# Fitting a nanobody to a charged surface of a tautomerase-like protein

The chemical problem at this site is to cover nonpolar groups without stranding the charges beside them. The target, a bacterial 4-oxalocrotonate tautomerase-like domain-containing protein, presents L32, P75 and L83 amid the acidic E76, E79 and E82 and the basic R73, K78 and R86. The binder is a nanobody of 118 residues. All structures and binding outcomes described here come from computation, not from experiment.

Target sequence: MPILEVEIVGEPEAARRAGLARRLADEAGAVLGSGPQGTWARVRVLPAQDYAENGGGPGPGVRPVFVRLLLARHPETKELAELVRRLTEAVARQVDRPVENVHVIVEPPAAGRVAFGGELRT

Starting nanobody: QVQLVEYGGGSVQAGGYLRLSCVASGSVSSIYLMGWYRQAPGKERELVASISLLGSTNYADSVKGRFTISRDNAKNTVYLQMNSLKPEDTAVYYCAAITWASDEPDYWGQGTQVTVSS

Folding the sequences together gives this model.
Amino acid sequence: MPILEVEIVGEPEAARRAGLARRLADEAGAVLGSGPQGTWARVRVLPAQDYAENGGGPGPGVRPVFVRLLLARHPETKELAELVRRLTEAVARQVDRPVENVHVIVEPPAAGRVAFGGELRT
Amino acid sequence: QVQLVEYGGGSVQAGGYLRLSCVASGSVSSIYLMGWYRQAPGKERELVASISLLGSTNYADSVKGRFTISRDNAKNTVYLQMNSLKPEDTAVYYCAAITWASDEPDYWGQGTQVTVSS
């Protein structure tokens, strides 16, 4: 069961914010090939004052979106790169930000590391 | 959703050859792995061969050197070339697909019978 945590730096426009978690879950689920309720998405908005870069910044137009992605298994690197590219595009479209602002962090595979409802995934 | 349809099963003498094909349709961009499983009567279903989107293959030890899996992404089709067939290869062969979301098959074909006679 894939899980996404999407952290958006700076408040999205109201029209984009409405229904965003649902659209991200649906769009990510389509990319990943999940059945209904198989992909979970959480959305958090980080106030711009709580994001910084060393040495100054962010520059104008830099409004990052951070995505933590948990998968059941870790594809080989070349195929993971393709998945991440597709997911980056889907997230960028839904949040209405350039792909260059979307950053995906792939968590270690779920097996042995994540429990669902008290049941450790093995 | 993904649909898988197998072709190419049948009966053949030991030492013969068969080629199976599996055509995927529907949401095929969500598929990471495709493969062939087989199940002989009274036995558990076992992986025979798999191939990833970008062509990485895996084979059961019992078929290495005899079977070859390949993939035509333009046709969304996976092939299993079965050479030097033995009676113990007799089984129902199932095409399977694994999406990016899972580590086990999400979709199965209906199966095609392969029978190898002595």

Residues are numbered sequentially along each chain, without an antibody numbering scheme. Each step makes one or more substitutions in the reference, the best nanobody so far, and is judged against it.

## Initial contacts of the three binding loops

Step 1, W100M, is predicted to be very harmful. In the starting design, W100 of CDR3 lies against the target's L32, P75, E79 and L83, and its backbone hydrogen-bonds to that of L32. With methionine, no reliable binding arrangement emerges. A thin, flexible chain may be unable to replace the broad face of the ring.

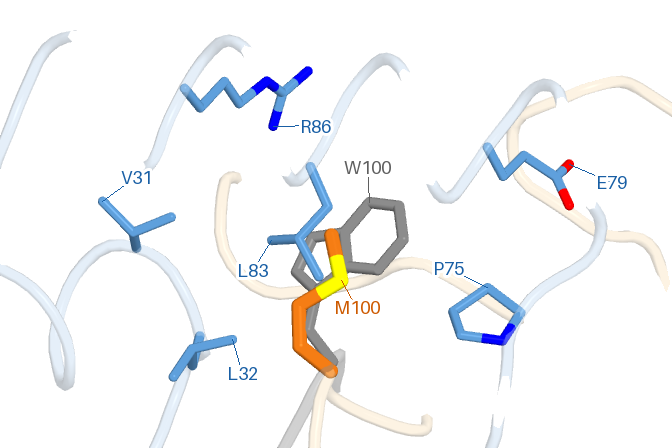
W100M, laid onto the earlier pose, near target L32, P75, E79 and L83, with the old side chain gray, the new one orange and target residues blue. Throughout, dashed lines are the polar contacts of just the one model drawn; some don't hold up in repeat predictions, and the text doesn't count them.

Step 2, S56Y, also ranks far worse. The CDR2 serine hydrogen-bonds to the target's E76, whereas the tyrosine variant cannot be placed with confidence. Both residues carry a hydroxyl, but the rigid ring holds it much farther out and may crowd this edge of the site.

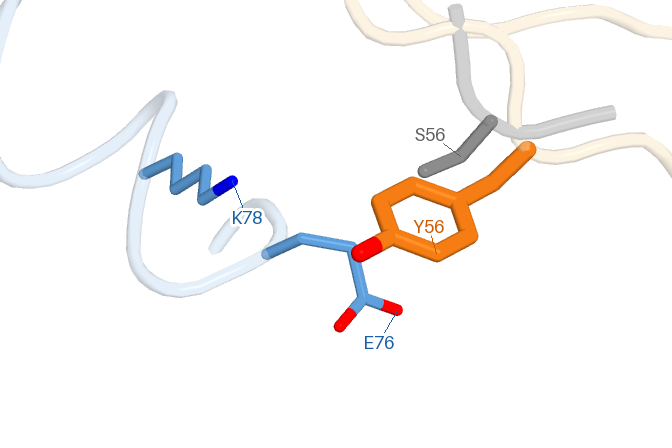
S56Y beside target E76 and K78.

In step 3, Y32W is expected to enhance affinity. Tyrosine at this CDR1 position rests on the target's R73, P75 and E79, and tryptophan keeps the latter two contacts. The contacts alone do not explain the gain, although a wider ring may cover the proline better. Y32W enters the reference.

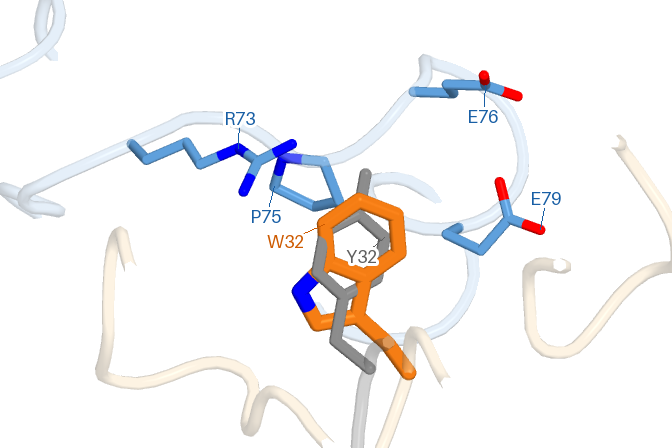
Y32W with target R73, P75, E76 and E79.

With I98L + W100F in step 4, the modelled interaction gets stronger. In CDR3, L98 settles against the target's R73, which isoleucine only grazed, and F100 preserves the contacts of tryptophan. Backbone hydrogen bonds also appear from binder L53 to target E79 and from binder D103 to target R73. The pair may seat the loops more snugly, and both substitutions are kept, with their separate contributions unresolved.

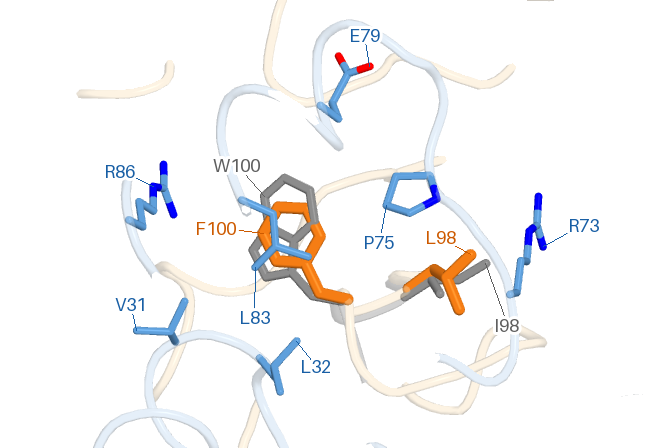
I98L + W100F with target L32, R73, P75, E79 and L83.

## The helix bearing E79 and its surroundings

The L54F variant of step 5 is predicted to bind more tightly. Leucine in CDR2 lies along the target's K78 and E79, with a backbone hydrogen bond to E79. Phenylalanine retains these contacts and reaches E82, although binder S56 loses a hydrogen bond to K78. The ring plausibly covers more of the carbon stems of these charged side chains, and it is carried forward.

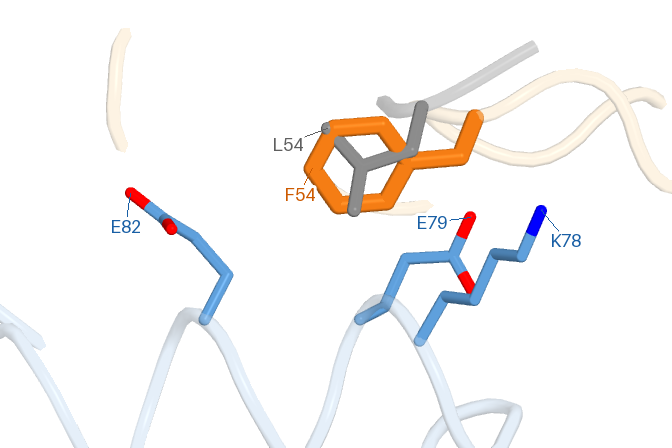
L54F beside target K78, E79 and E82.

Step 6, S29K + F100D + S102T, is expected to reduce affinity sharply. In the reference, the backbone of binder S29 bonds to target R86, F100 covers the nonpolar patch, and S102 skims target A72 and R73. The variant has no dependable pose. Placing a carboxylate against leucines and near E79 is a likely cause, but the three effects cannot be separated.

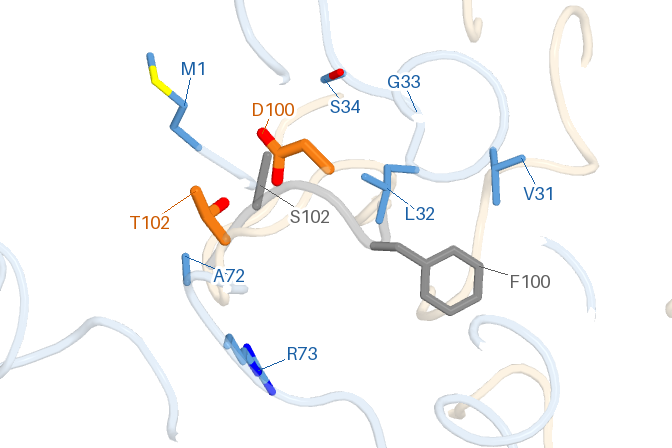
F100D and S102T, laid onto the earlier pose, near target V31, L32, G33, A72 and R73.

S52I, in step 7, is predicted to be very harmful as well. This CDR2 serine touches the target's E79 and hydrogen-bonds to it, and no credible complex is found with isoleucine. The substitution removes a donor and adds branched bulk beside a carboxylate, either of which could be costly.

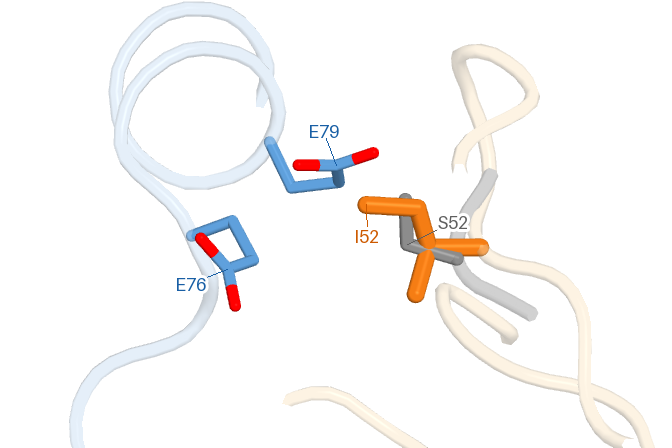
S52I near target E76 and E79.

In step 8, L33V + F54L makes the modelled interaction much weaker. Binder L33 in CDR1 brushes the target's R73, whereas valine makes no lasting contact, and L54 holds only target K78. Binder L53 also loses its hold on E79, and L98 its contact with R73. Shrinking both side chains seems to loosen the wider interface.

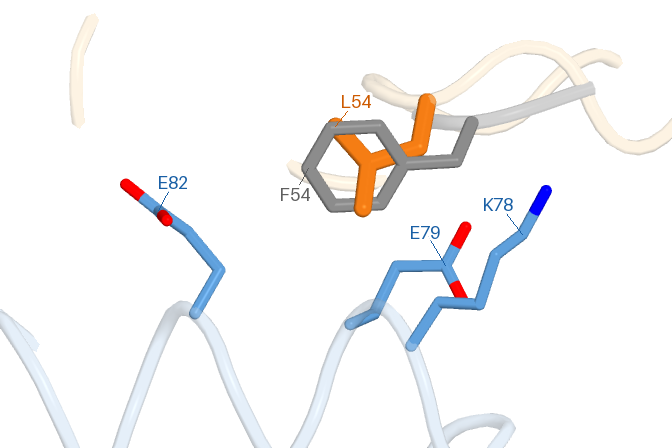
F54L beside target K78, E79 and E82.

Step 9, G55L, ranks worse. Either residue makes only glancing contact with the target's E79, and binder S56 gains a hydrogen bond to target E76, so the contacts do not account for the loss. Glycine may permit a CDR2 turn that leucine strains.

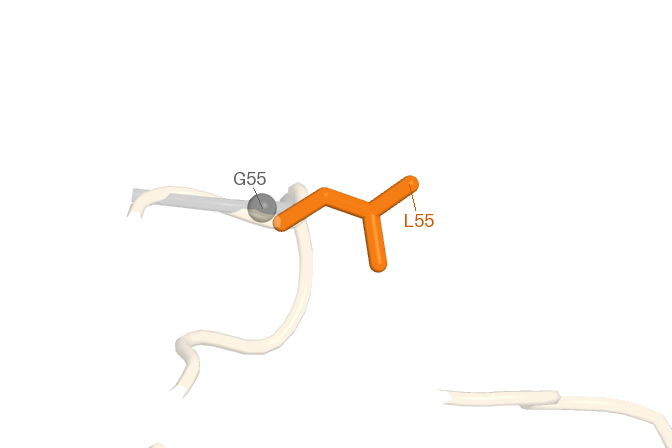
G55L, with no target residue close enough to be drawn.

## The surface around P75

Step 10 combines W32N + T99S + F100L and is predicted to bind far more weakly. In this reference, binder W32 spans target R73, P75, E76 and E79, T99 touches target G33, and F100 covers the patch around L83. No convincing pose remains after the change. Removing both rings from P75 could explain this, though no single substitution can be blamed.

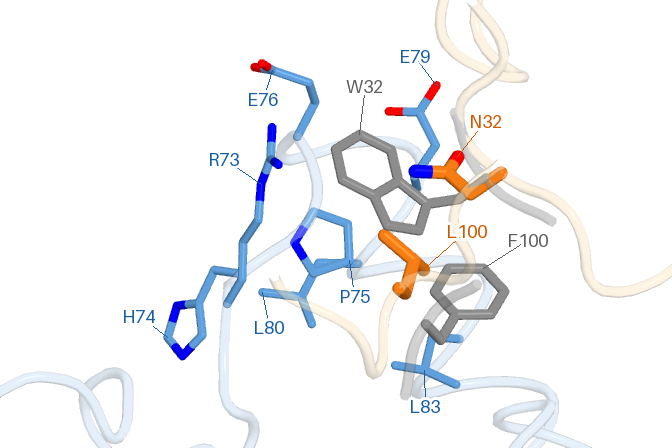
W32N and F100L, laid onto the earlier pose, near target R73, P75, E79 and L83.

F100M alone, in step 11, is expected to reduce affinity greatly. The ring's contacts with target L32, P75, E79 and L83 give way to an uncertain placement of the nanobody. Methionine now falls short of two different aromatic residues, which suggests that hydrophobicity is insufficient without the appropriate shape.

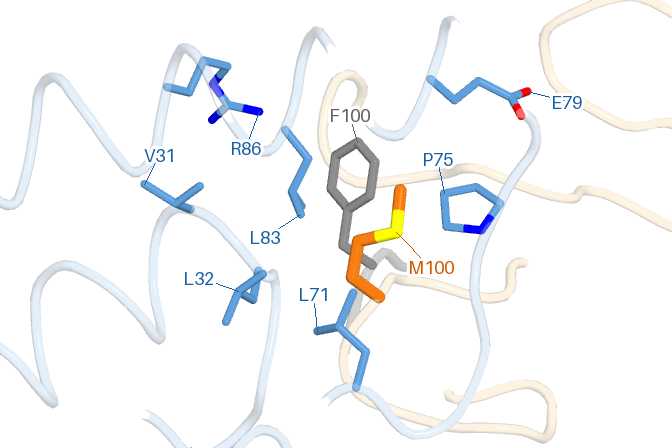
F100M with target L32, P75, E79 and L83.

For step 12, W32Y + S52H + L53R, the ranking is again far worse. All three original residues touch the target's E79, with S52 and the backbone of L53 supplying hydrogen bonds, and the variant yields no trustworthy pose. Arginine might complement an acidic surface, but together these substitutions may disturb the close fit around the glutamate.

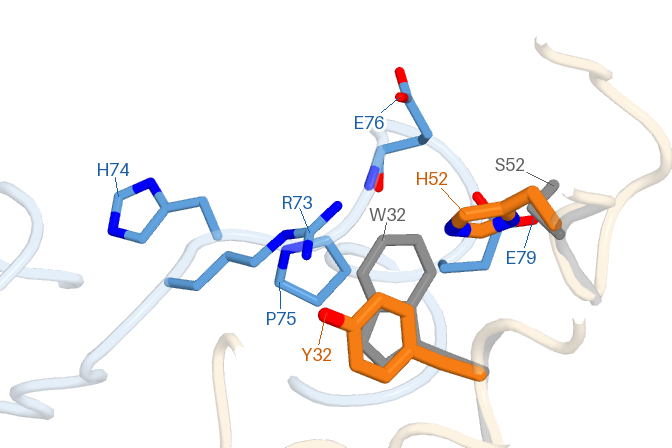
W32Y and S52H, laid onto the earlier pose, near target R73, P75, E76 and E79.

## The rim and the central contacts

In step 13, V28T + S56K + D103A is predicted to be helpful. Binder position 28 has no stable target contact before or after. K56 lies against the target's E76 and forms a salt bridge where serine now scarcely reaches. A103 trades the aspartate's packing on target A72 and R73 for a backbone hydrogen bond to R73. Binder S30 also gains hydrogen bonds to the backbone of target A30, V31 and G33. Any of these changes could contribute, and all three substitutions join the reference.

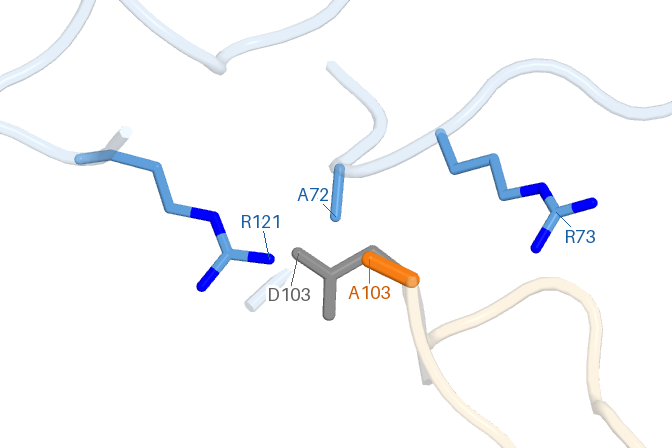
D103A with target A72, R73 and R121.

Step 14, L53F + F54Y + F100V, is predicted to bind much more weakly. Binder L53 and F54 normally grip the helix at target E79 while F100 covers the nonpolar patch, but this variant has no well-defined pose. Valine's short reach is one plausible cause, and added bulk in CDR2 is another.

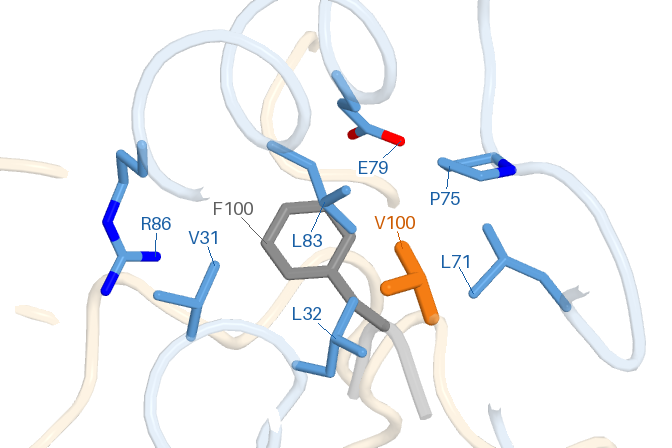
F100V with target L32, P75, E79 and L83.

When step 15 makes F54L alone, the modelled interaction gets weaker. Leucine keeps the contacts with target K78 and E79, including the backbone hydrogen bond, but loses E82. This mirrors step 5 and supports the inference that the ring's extra reach matters.

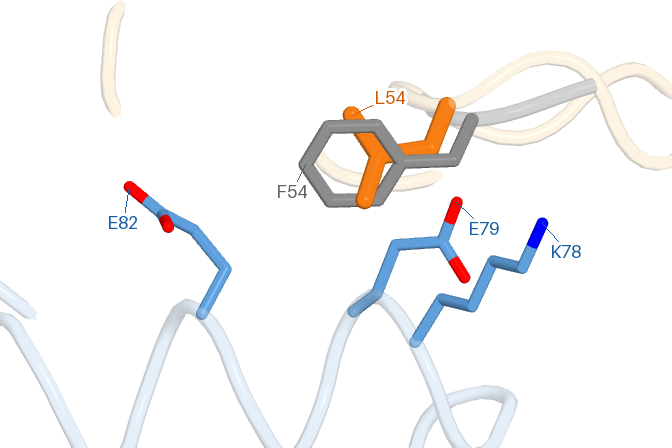
F54L against target K78, E79 and E82.

Step 16, L33E, is predicted to be harmful. Glutamate replaces a faint contact with the target's R73 by a salt bridge. The new ion pair may not repay the cost of removing water from the charges, or leucine may help support the binder's own loops.

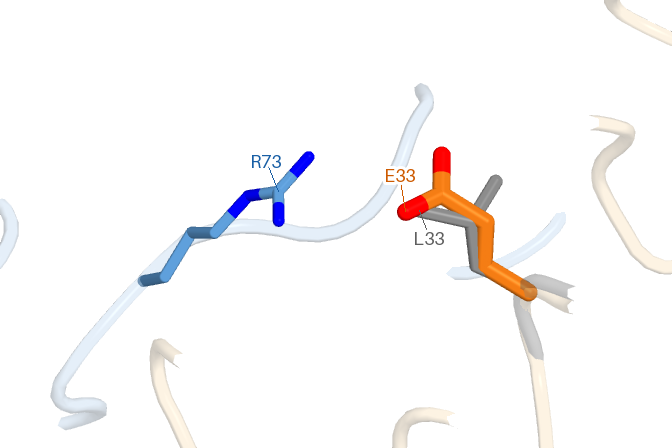
L33E beside target R73.

F100W, in step 17, ranks about the same as the reference. Tryptophan keeps the backbone bond to target L32 and the packing on L32, P75 and L83. It also reaches E82 and R86, and a hydrogen bond to the backbone of E79 replaces packing on that residue. Either ring appears adequate, and F100 stays.

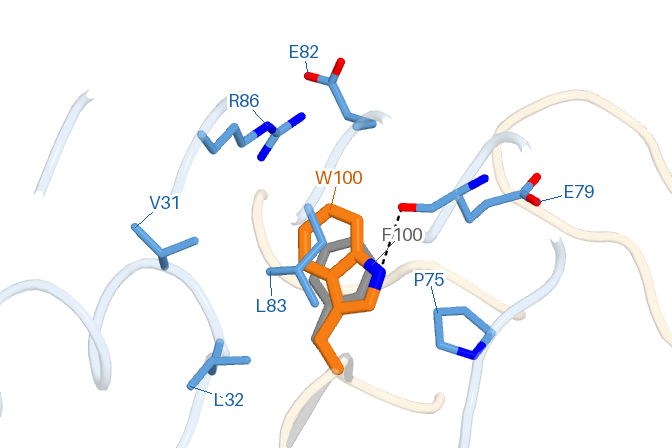
F100W with target L32, P75, E79, E82, L83 and R86.

Step 18, S52G + F54L, is expected to reduce affinity severely. Glycine loses the hydrogen bond to target E79 and hardly meets that residue. L54 keeps its backbone bond to E79 but packs only on K78. Since F54L alone costs less in the same reference, losing the serine probably deepens the penalty. The poor results with both glycine and isoleucine point to a need for the hydroxyl.

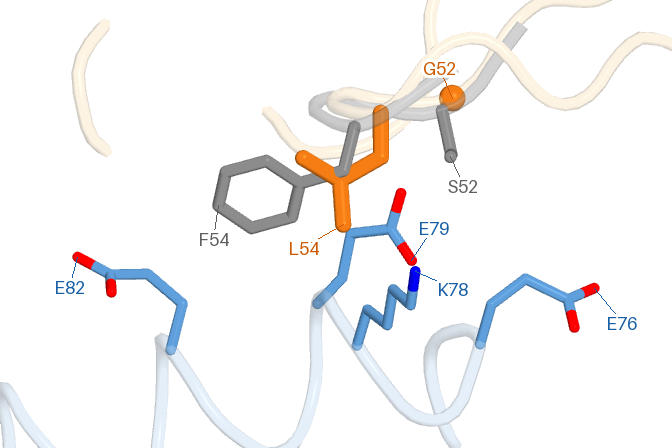
S52G + F54L with target E76, K78, E79 and E82.

In step 19, K56T is predicted to be harmless, with no clear gain or loss. Threonine still touches the target's E76 but forms no salt bridge. That ion pair therefore seems dispensable and is unlikely to explain step 13 by itself. The reference retains K56.

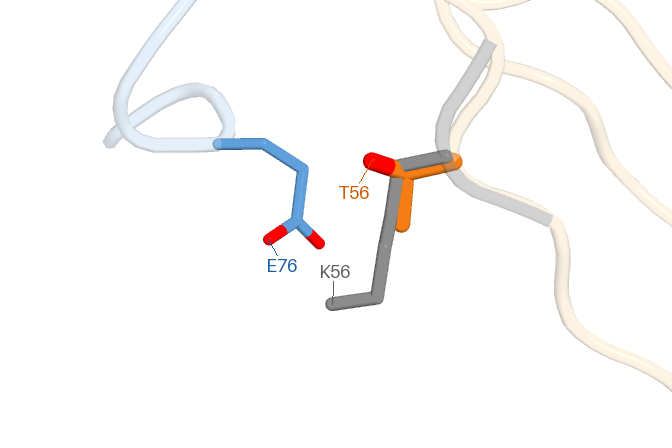
K56T beside target E76.

## What the target asks of a binder

The best design is the reference established in step 13, carrying V28T + Y32W + L54F + S56K + I98L + W100F + D103A. It ranks far better than the starting nanobody, and its interface is predicted with confidence.

Final nanobody: QVQLVEYGGGSVQAGGYLRLSCVASGSTSSIWLMGWYRQAPGKERELVASISLFGKTNYADSVKGRFTISRDNAKNTVYLQMNSLKPEDTAVYYCAALTFASAEPDYWGQGTQVTVSS

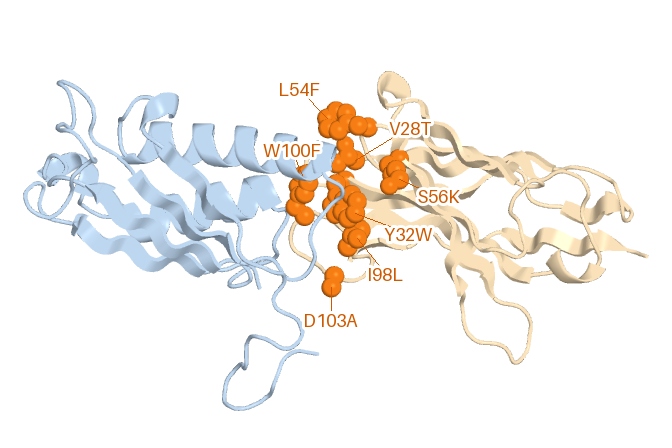
The whole final complex, with the target pale blue, the binder pale orange and the side chains that differ from the start as orange spheres.

The predictions favor three aromatic side chains on the binder. Position 100 takes phenylalanine or tryptophan over the target's L32, P75 and L83. Tryptophan is preferred to tyrosine at position 32, against target P75 and E79, and phenylalanine to leucine at position 54, along target K78, E79 and E82.

The favored design surrounds these rings with hydrogen bonds. Target E79 receives them from the S52 hydroxyl and the backbones of binder L53 and F54, while the backbones of binder F100 and A101 pair with target L32. Binder S29 and S30 hold target R86 and the backbone near V31, and binder L98 and A103 meet target R73. At binder position 56, lysine and threonine serve about equally well.

The predictions argue against nonaromatic residues at binder position 100, loss of the serine at 52, leucine in place of G55, tyrosine at 56 and glutamate at 33. Although the site is rich in charge, they favor well-fitted rings and hydrogen bonds to E79 over added salt bridges.